User: The target is a metallopeptidase family protein from Actinomycetes.

Target sequence: MVEMSRDRFEELVSEALDLVPPELATAMQNVVVLVEDRHESDPDLLGLYEGIALTERGTYYAGVLPDRIFIFREPILAICGDEDEVVDEVVTTVVQLVPSYTTLADVA

Starting minibinder sequence: DEEVLDLLIILIQILSEYMSLIKDVIENGDEDAFEKLMELVQQFKKEVPRYIKYYKEQGNDEVIDILREFIKIFRNLFRLFMSALEKKQ

Predicted complex (target, then binder):
Amino acid sequence: MVEMSRDRFEELVSEALDLVPPELATAMQNVVVLVEDRHESDPDLLGLYEGIALTERGTYYAGVLPDRIFIFREPILAICGDEDEVVDEVVTTVVQLVPSYTTLADVA
Amino acid sequence: DEEVLDLLIILIQILSEYMSLIKDVIENGDEDAFEKLMELVQQFKKEVPRYIKYYKEQGNDEVIDILREFIKIFRNLFRLFMSALEKKQ
Repeated sequence: MVEMSRDRFEELVSEALDLVPPELATAMQNVVVLVEDRHESDPDLLGLYEGIALTERGTYYAGVLPDRIFIFREPILAICGDEDEVVDEVVTTVVQLVPSYTTLADVA
Repeated sequence: DEEVLDLLIILIQILSEYMSLIKDVIENGDEDAFEKLMELVQQFKKEVPRYIKYYKEQGNDEVIDILREFIKIFRNLFRLFMSALEKKQ
């Protein structure tokens, strides 16, 4: 288990976001990444995608709040041995939360 | 140790299913396999912190080291999967 301040963790999250493949980074233009210490109901959850599908809520509500990705510091640090592993874990967690298949297929 | 062996067998079975799903997606474009792969990744990432916490409280560093090595393997395979998907674009 690695230990670090919240400020340092946020720096590593920023580094990880620069490593996300460009095609997925484009899909994330209307997505905000937020850091929290833990999820209230599931403290072992590594990340959470929170958003509303516009096709299910009416098409006239354009420009609604961006989708959110939450990255949870405590469980991520629990499974990482050093800062390089933290960066790698955040990358894979973010990529897994964005619907990579749907985004890549739809953009074509 | 018998508990360590049981854990390794379970982890190897998970890894085997993971690799099989990756192959089905990459080689066959199997959308059902893609959904199953994402579910498996989610489940693995949800369960592993619980196991590390449990064995840390017991002071079992050997099990923790094994779990960390499997997390690294799982993570590296996911990165290779992403790279392979991008090349099919």

Reply: All structures and binding changes discussed here are computed predictions, not measurements.

User: Take the starting binder as the template. Does editing its lysine 45 to leucine improve predicted binding, or is it a liability?

Reply: It's a major predicted liability. In binder helix 2, Lys45 forms a salt bridge with the target's Glu89, hydrogen bonds to its Thr92 and Thr93, and rests against its Leu46. Leucine can make none of those polar links, which probably explains why the variant has no reliable placement on the target.

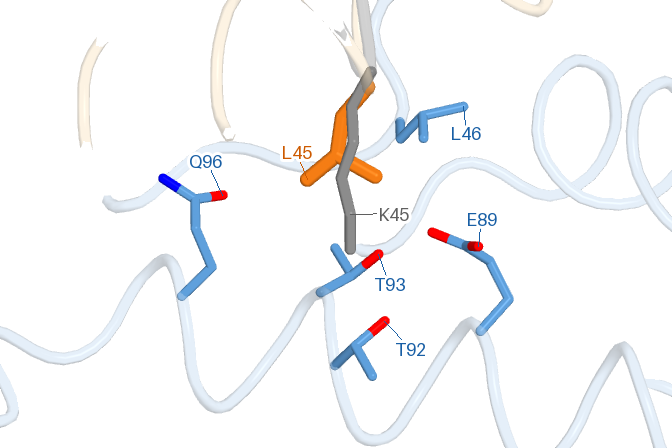
Lysine 45 (gray) to leucine (orange), overlaid on the template's pose, with target Leu46, Glu89, Thr92 and Thr93 in blue. Here and below, any dashes link polar atoms that lie close in one sampled model; the text counts only contacts that most of the models share.

User: Quick sanity check on arginine 68 to tryptophan: gain, loss, or wash?

Reply: A large predicted loss. Arg68, in binder helix 3, lies against the target's Met1, and with tryptophan no convincing complex emerges. The bulky ring or the missing charge could be responsible, but that contact alone doesn't explain such a drop.

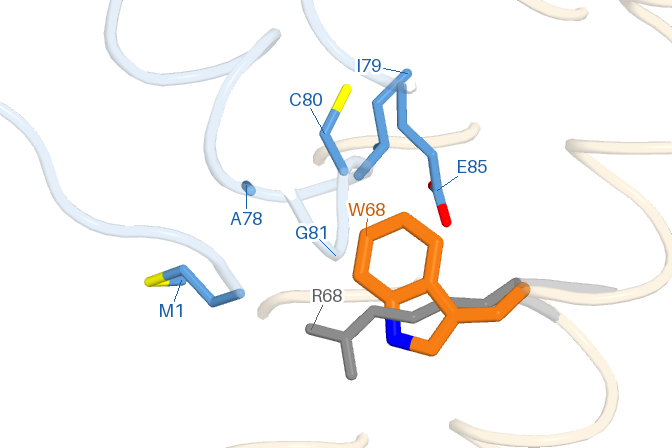
Arginine 68 to tryptophan, overlaid on the template's pose, with target Met1, Ile79, Cys80 and Glu85.

User: True or false: with arginine 75 to tyrosine, the binder is no longer expected to bind as well as the template.

Reply: True; it is predicted to bind far less well. From helix 3, Arg75 makes salt bridges with target Glu85 and Glu89 and leans on Asp88. A neutral ring seems a poor match for this acidic patch, and the variant's position becomes uncertain.

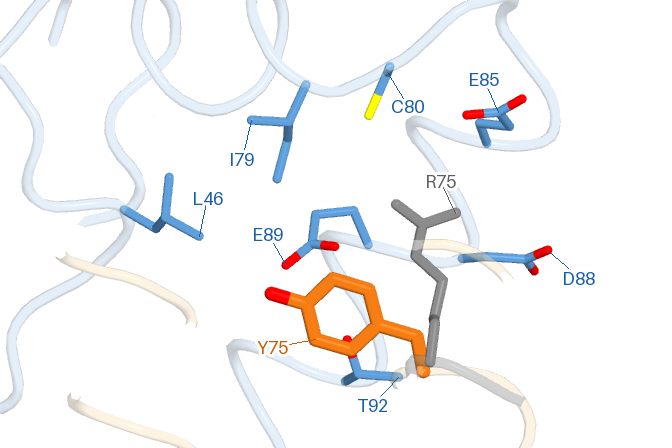
Arginine 75 to tyrosine, overlaid on the template's pose, with target Glu85, Asp88 and Glu89.

User: Does phenylalanine 34 to glutamate improve modelled binding, or is it a liability?

Reply: Neither; it's about neutral in the prediction. Phe34, in helix 2, only grazes target Tyr101, so there is apparently little to lose. Glutamate finds no steady partner, while binder Val48 gains contact with target Ile79. The template keeps phenylalanine.

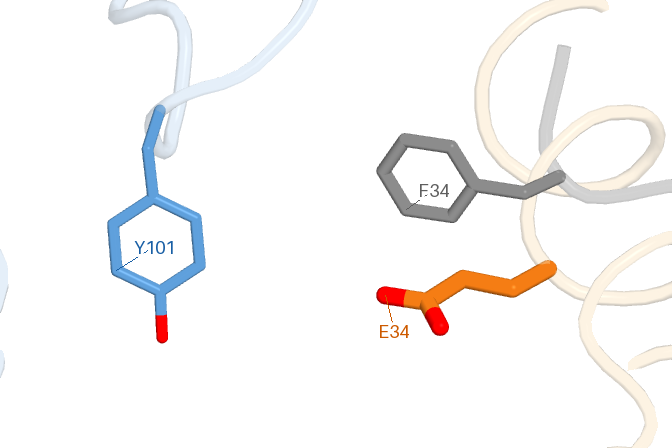
Phenylalanine 34 to glutamate, with target Tyr101.

User: Valine 41 to lysine: gain, loss, or wash?

Reply: A heavy loss in predicted binding. Val41, in helix 2, sits against target Gln96, and the lysine variant has no dependable bound arrangement. A long, charged side chain may not fit where compact valine does.

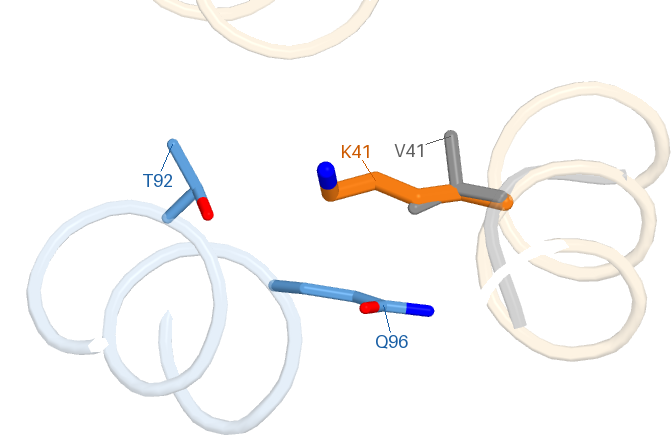
Valine 41 to lysine, with target Thr92 and Gln96.

User: True or false: lysine 45 to alanine leaves predicted binding weaker than the template's.

Reply: True; predicted binding is far weaker. Alanine is too short to reach target Glu89, Thr92 and Thr93, and the binder can't be placed with confidence. Since small and large nonpolar residues both fail here, losing the charged, hydrogen-bonding tip is the likely cause.

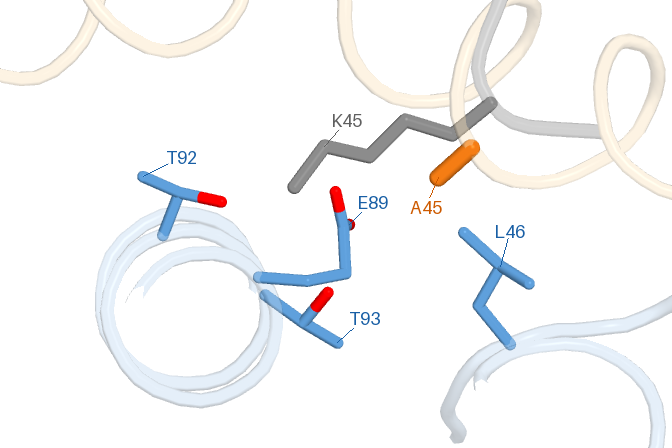
Lysine 45 to alanine, overlaid on the template's pose, with target Leu46, Glu89, Thr92 and Thr93.

User: Is phenylalanine 78 to asparagine expected to improve binding, or is it a liability?

Reply: It's a severe predicted liability. Phe78, in helix 3, presses against target Thr92 and Val95. Small, polar asparagine presumably can't replace that hydrophobic packing, and no trustworthy complex results.

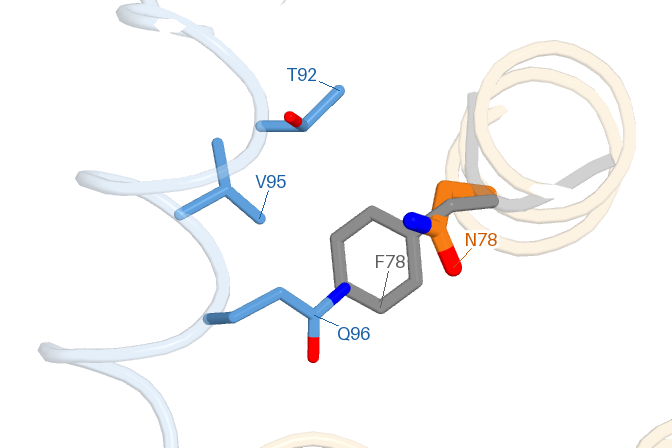
Phenylalanine 78 to asparagine, with target Thr92, Val95 and Gln96.

User: Quick check on lysine 45 to arginine: gain, loss, or wash?

Reply: A predicted wash. Arginine keeps the salt bridge to target Glu89, the hydrogen bond to Thr93 and the contact with Leu46. It gives up the hydrogen bond to target Thr92 but lies along Thr93 and Gln96, while binder Leu85 picks up target Leu104. This suggests the position needs a long, positive hydrogen-bond donor. Lysine stays in the template.

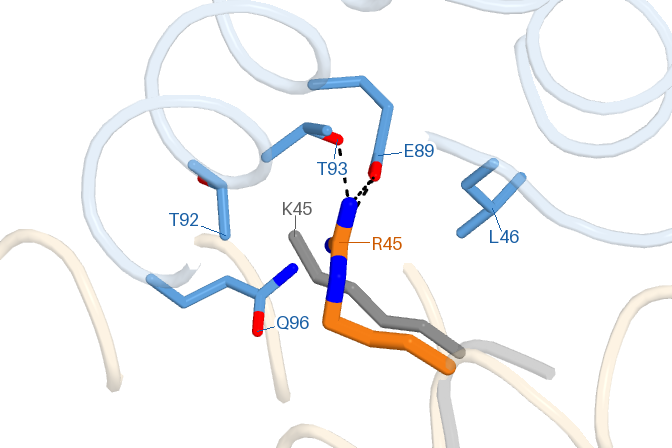
Lysine 45 to arginine, with target Leu46, Glu89, Thr92, Thr93 and Gln96.

User: True or false: with phenylalanine 78 to tyrosine, modelled binding falls below the template's.

Reply: True; modelled binding falls sharply. Tyrosine adds only a hydroxyl to the ring that meets target Thr92 and Val95, yet the binder loses its well-defined placement. Taken with asparagine, this suggests a snug site that tolerates polar groups poorly.

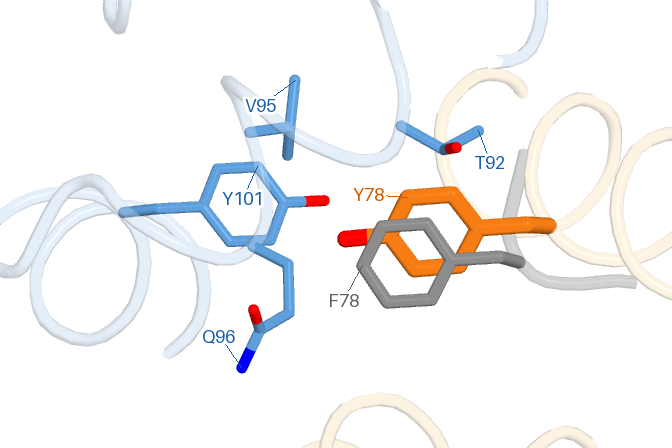
Phenylalanine 78 to tyrosine, with target Thr92, Val95, Gln96 and Tyr101.

User: Does glutamate 86 to lysine help predicted binding, or hurt it?

Reply: Neither; the prediction is about the same. Glu86, near the end of helix 3, rests on target Pro21, whereas lysine just brushes Pro22. Binder Lys45 also gains packing against target Thr93. Charge seems to matter little here, and the edit isn't kept.

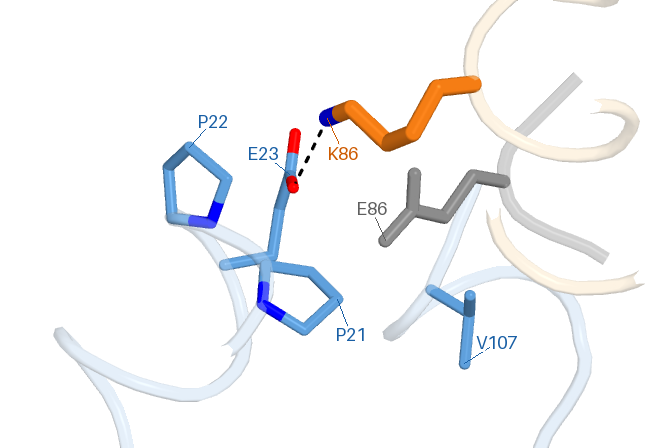
Glutamate 86 to lysine, with target Pro21, Pro22 and Glu23.

User: Arginine 68 to glutamate: gain, loss, or wash?

Reply: A large predicted loss. Where arginine touches target Met1, glutamate leaves no reliable complex to inspect. Both replacements tried here remove a positive charge, which may matter against so acidic a target.

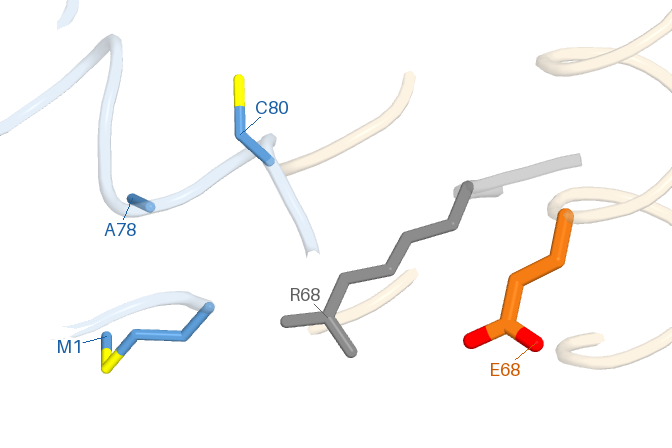
Arginine 68 to glutamate, with target Met1, Ala78 and Cys80.

User: True or false: with isoleucine 52 to lysine, the binder is predicted to bind less well than the template.

Reply: True, and the predicted drop is large. Ile52, in helix 2, makes a hydrophobic contact with target Ile79, and the lysine variant can't be positioned convincingly. Burying a charge against that nonpolar side chain is probably costly.

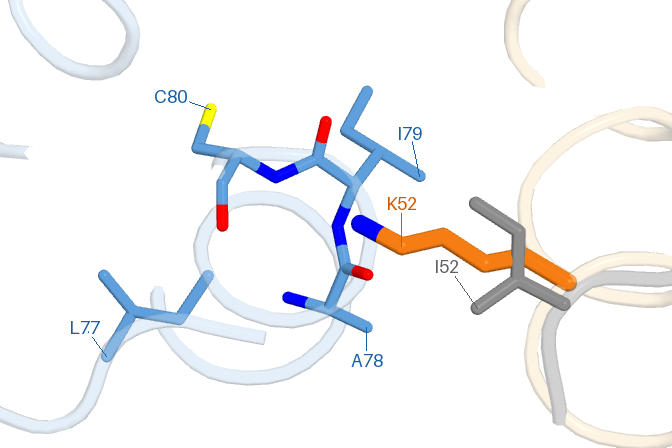
Isoleucine 52 to lysine, overlaid on the template's pose, with target Ala78, Ile79 and Cys80.

User: Does glutamine 42 to alanine improve predicted binding, or is it a liability?

Reply: It improves predicted binding greatly, and this variant becomes the template. The contacts don't explain why, since both residues only skim target Gln96. Alanine favors helices and might steady helix 2, or its small size might let neighbors settle against the target, but both ideas are conjecture.

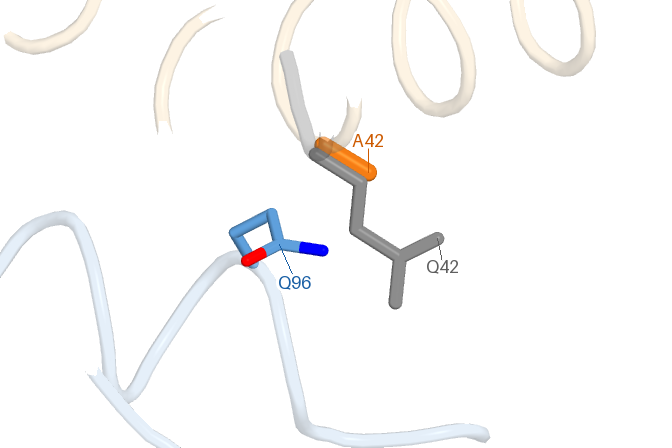
Glutamine 42 to alanine, with target Gln96.

User: Quick sanity check on lysine 45 to leucine in this new template: gain, loss, or wash?

Reply: A large predicted loss again. The template's Lys45 still pairs with target Glu89 and hydrogen bonds to Thr92 and Thr93, and leucine again leaves the bound arrangement unresolved. The binder's Ala42 apparently can't compensate for losing that network.

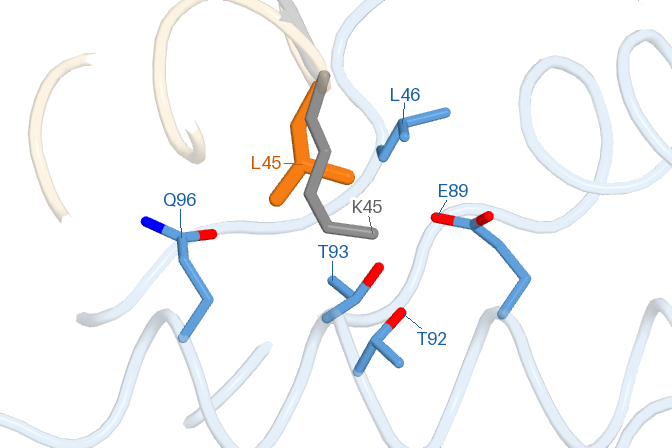
Lysine 45 to leucine, overlaid on the template's pose, with target Leu46, Glu89, Thr92 and Thr93.

User: True or false: with arginine 75 to asparagine, predicted binding falls short of the template's.

Reply: True; it is predicted to fall far short. Asparagine hydrogen bonds to target Glu89 and Thr92, but arginine's salt bridges to Glu85 and Glu89 are gone. Elsewhere, binder Lys72 gains a salt bridge to target Glu85, and binder Ile52 and Leu85 meet target Ile79 and Val107. Binder Phe34, Lys56 and Ile71 lose their packing with target Tyr101, Met1 and Ile79, respectively. As with tyrosine, a neutral residue seems unable to stand in for the charge.

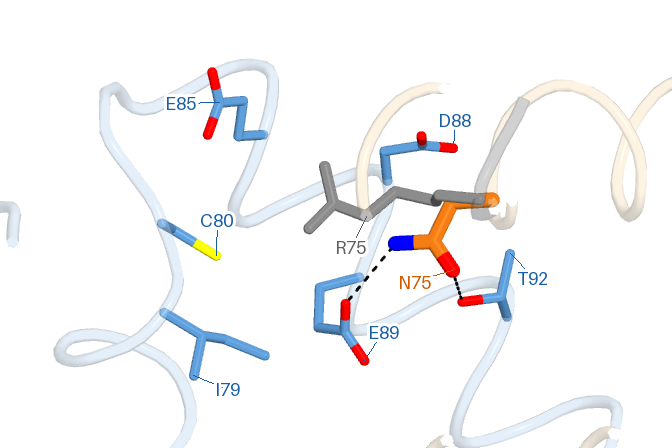
Arginine 75 to asparagine, with target Glu85, Asp88, Glu89 and Thr92.

User: Does arginine 79 to methionine improve modelled binding, or is it a liability?

Reply: It improves modelled binding, and the edit joins Ala42 in the template. Arg79, in helix 3, forms a salt bridge with target Asp88, while methionine instead nestles against target Val91 and Thr92. Binder Lys56 and Lys72 lose contact with target Met1 and Glu85. Flexible, nonpolar methionine plausibly gains more by covering that surface than the salt bridge provides.

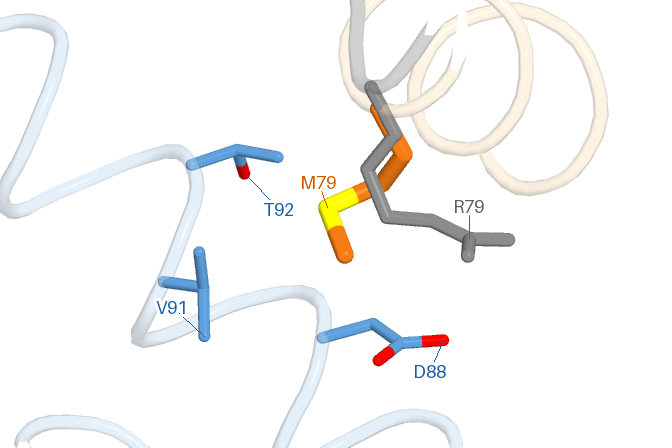
Arginine 79 to methionine, with target Asp88, Val91 and Thr92.

User: Isoleucine 52 to valine: gain, loss, or wash?

Reply: A predicted wash, so isoleucine stays. In this template Ile52 only lightly touches target Ala78 and Ile79, and valine sits against Ile79. Given the lysine result, nonpolar character seems to matter more than exact size.

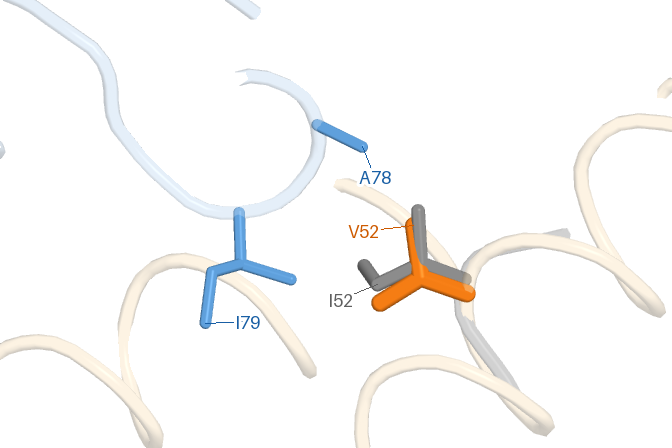
Isoleucine 52 to valine, with target Ala78 and Ile79.

User: Which design comes out best overall?

Reply: The one combining glutamine 42 to alanine with arginine 79 to methionine. It is predicted to bind far better than the starting binder, with a confidently modelled interface.

Final sequence: DEEVLDLLIILIQILSEYMSLIKDVIENGDEDAFEKLMELVAQFKKEVPRYIKYYKEQGNDEVIDILREFIKIFRNLFMLFMSALEKKQ

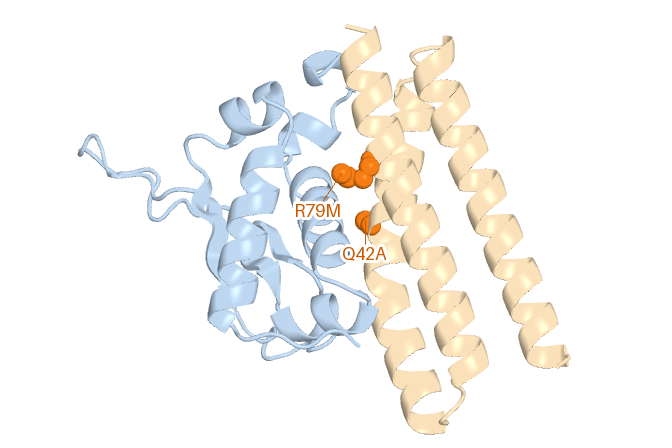
The whole final complex, with the target pale blue, the binder pale orange and the side chains that differ from the start as orange spheres.

User: What does this target want from a binder?

Reply: The predictions favor positive charges facing the target's Glu85 and Glu89, with hydrophobic packing alongside. On the binder, that means lysine or arginine at 45 and arginine at 75. They also favor keeping Arg68, which in the final complex bridges to target Glu85 and hydrogen bonds to the backbone of target Ile79 and Cys80.

For packing, they favor binder Phe78 against target Thr92 and Val95, binder Met79 against target Val91 and Thr92, binder Val41 against target Gln96, and isoleucine or valine at 52 near target Ile79. Alanine is strongly preferred to glutamine at 42, though the reason is unclear. Binder positions 34 and 86 tolerate the edits tried in the starting design, although Phe34 packs more fully in the final one.

The predictions argue against removing the positive charge at binder positions 45, 68 or 75, placing lysine at 41 or 52, or adding a polar group at 78, even a single hydroxyl.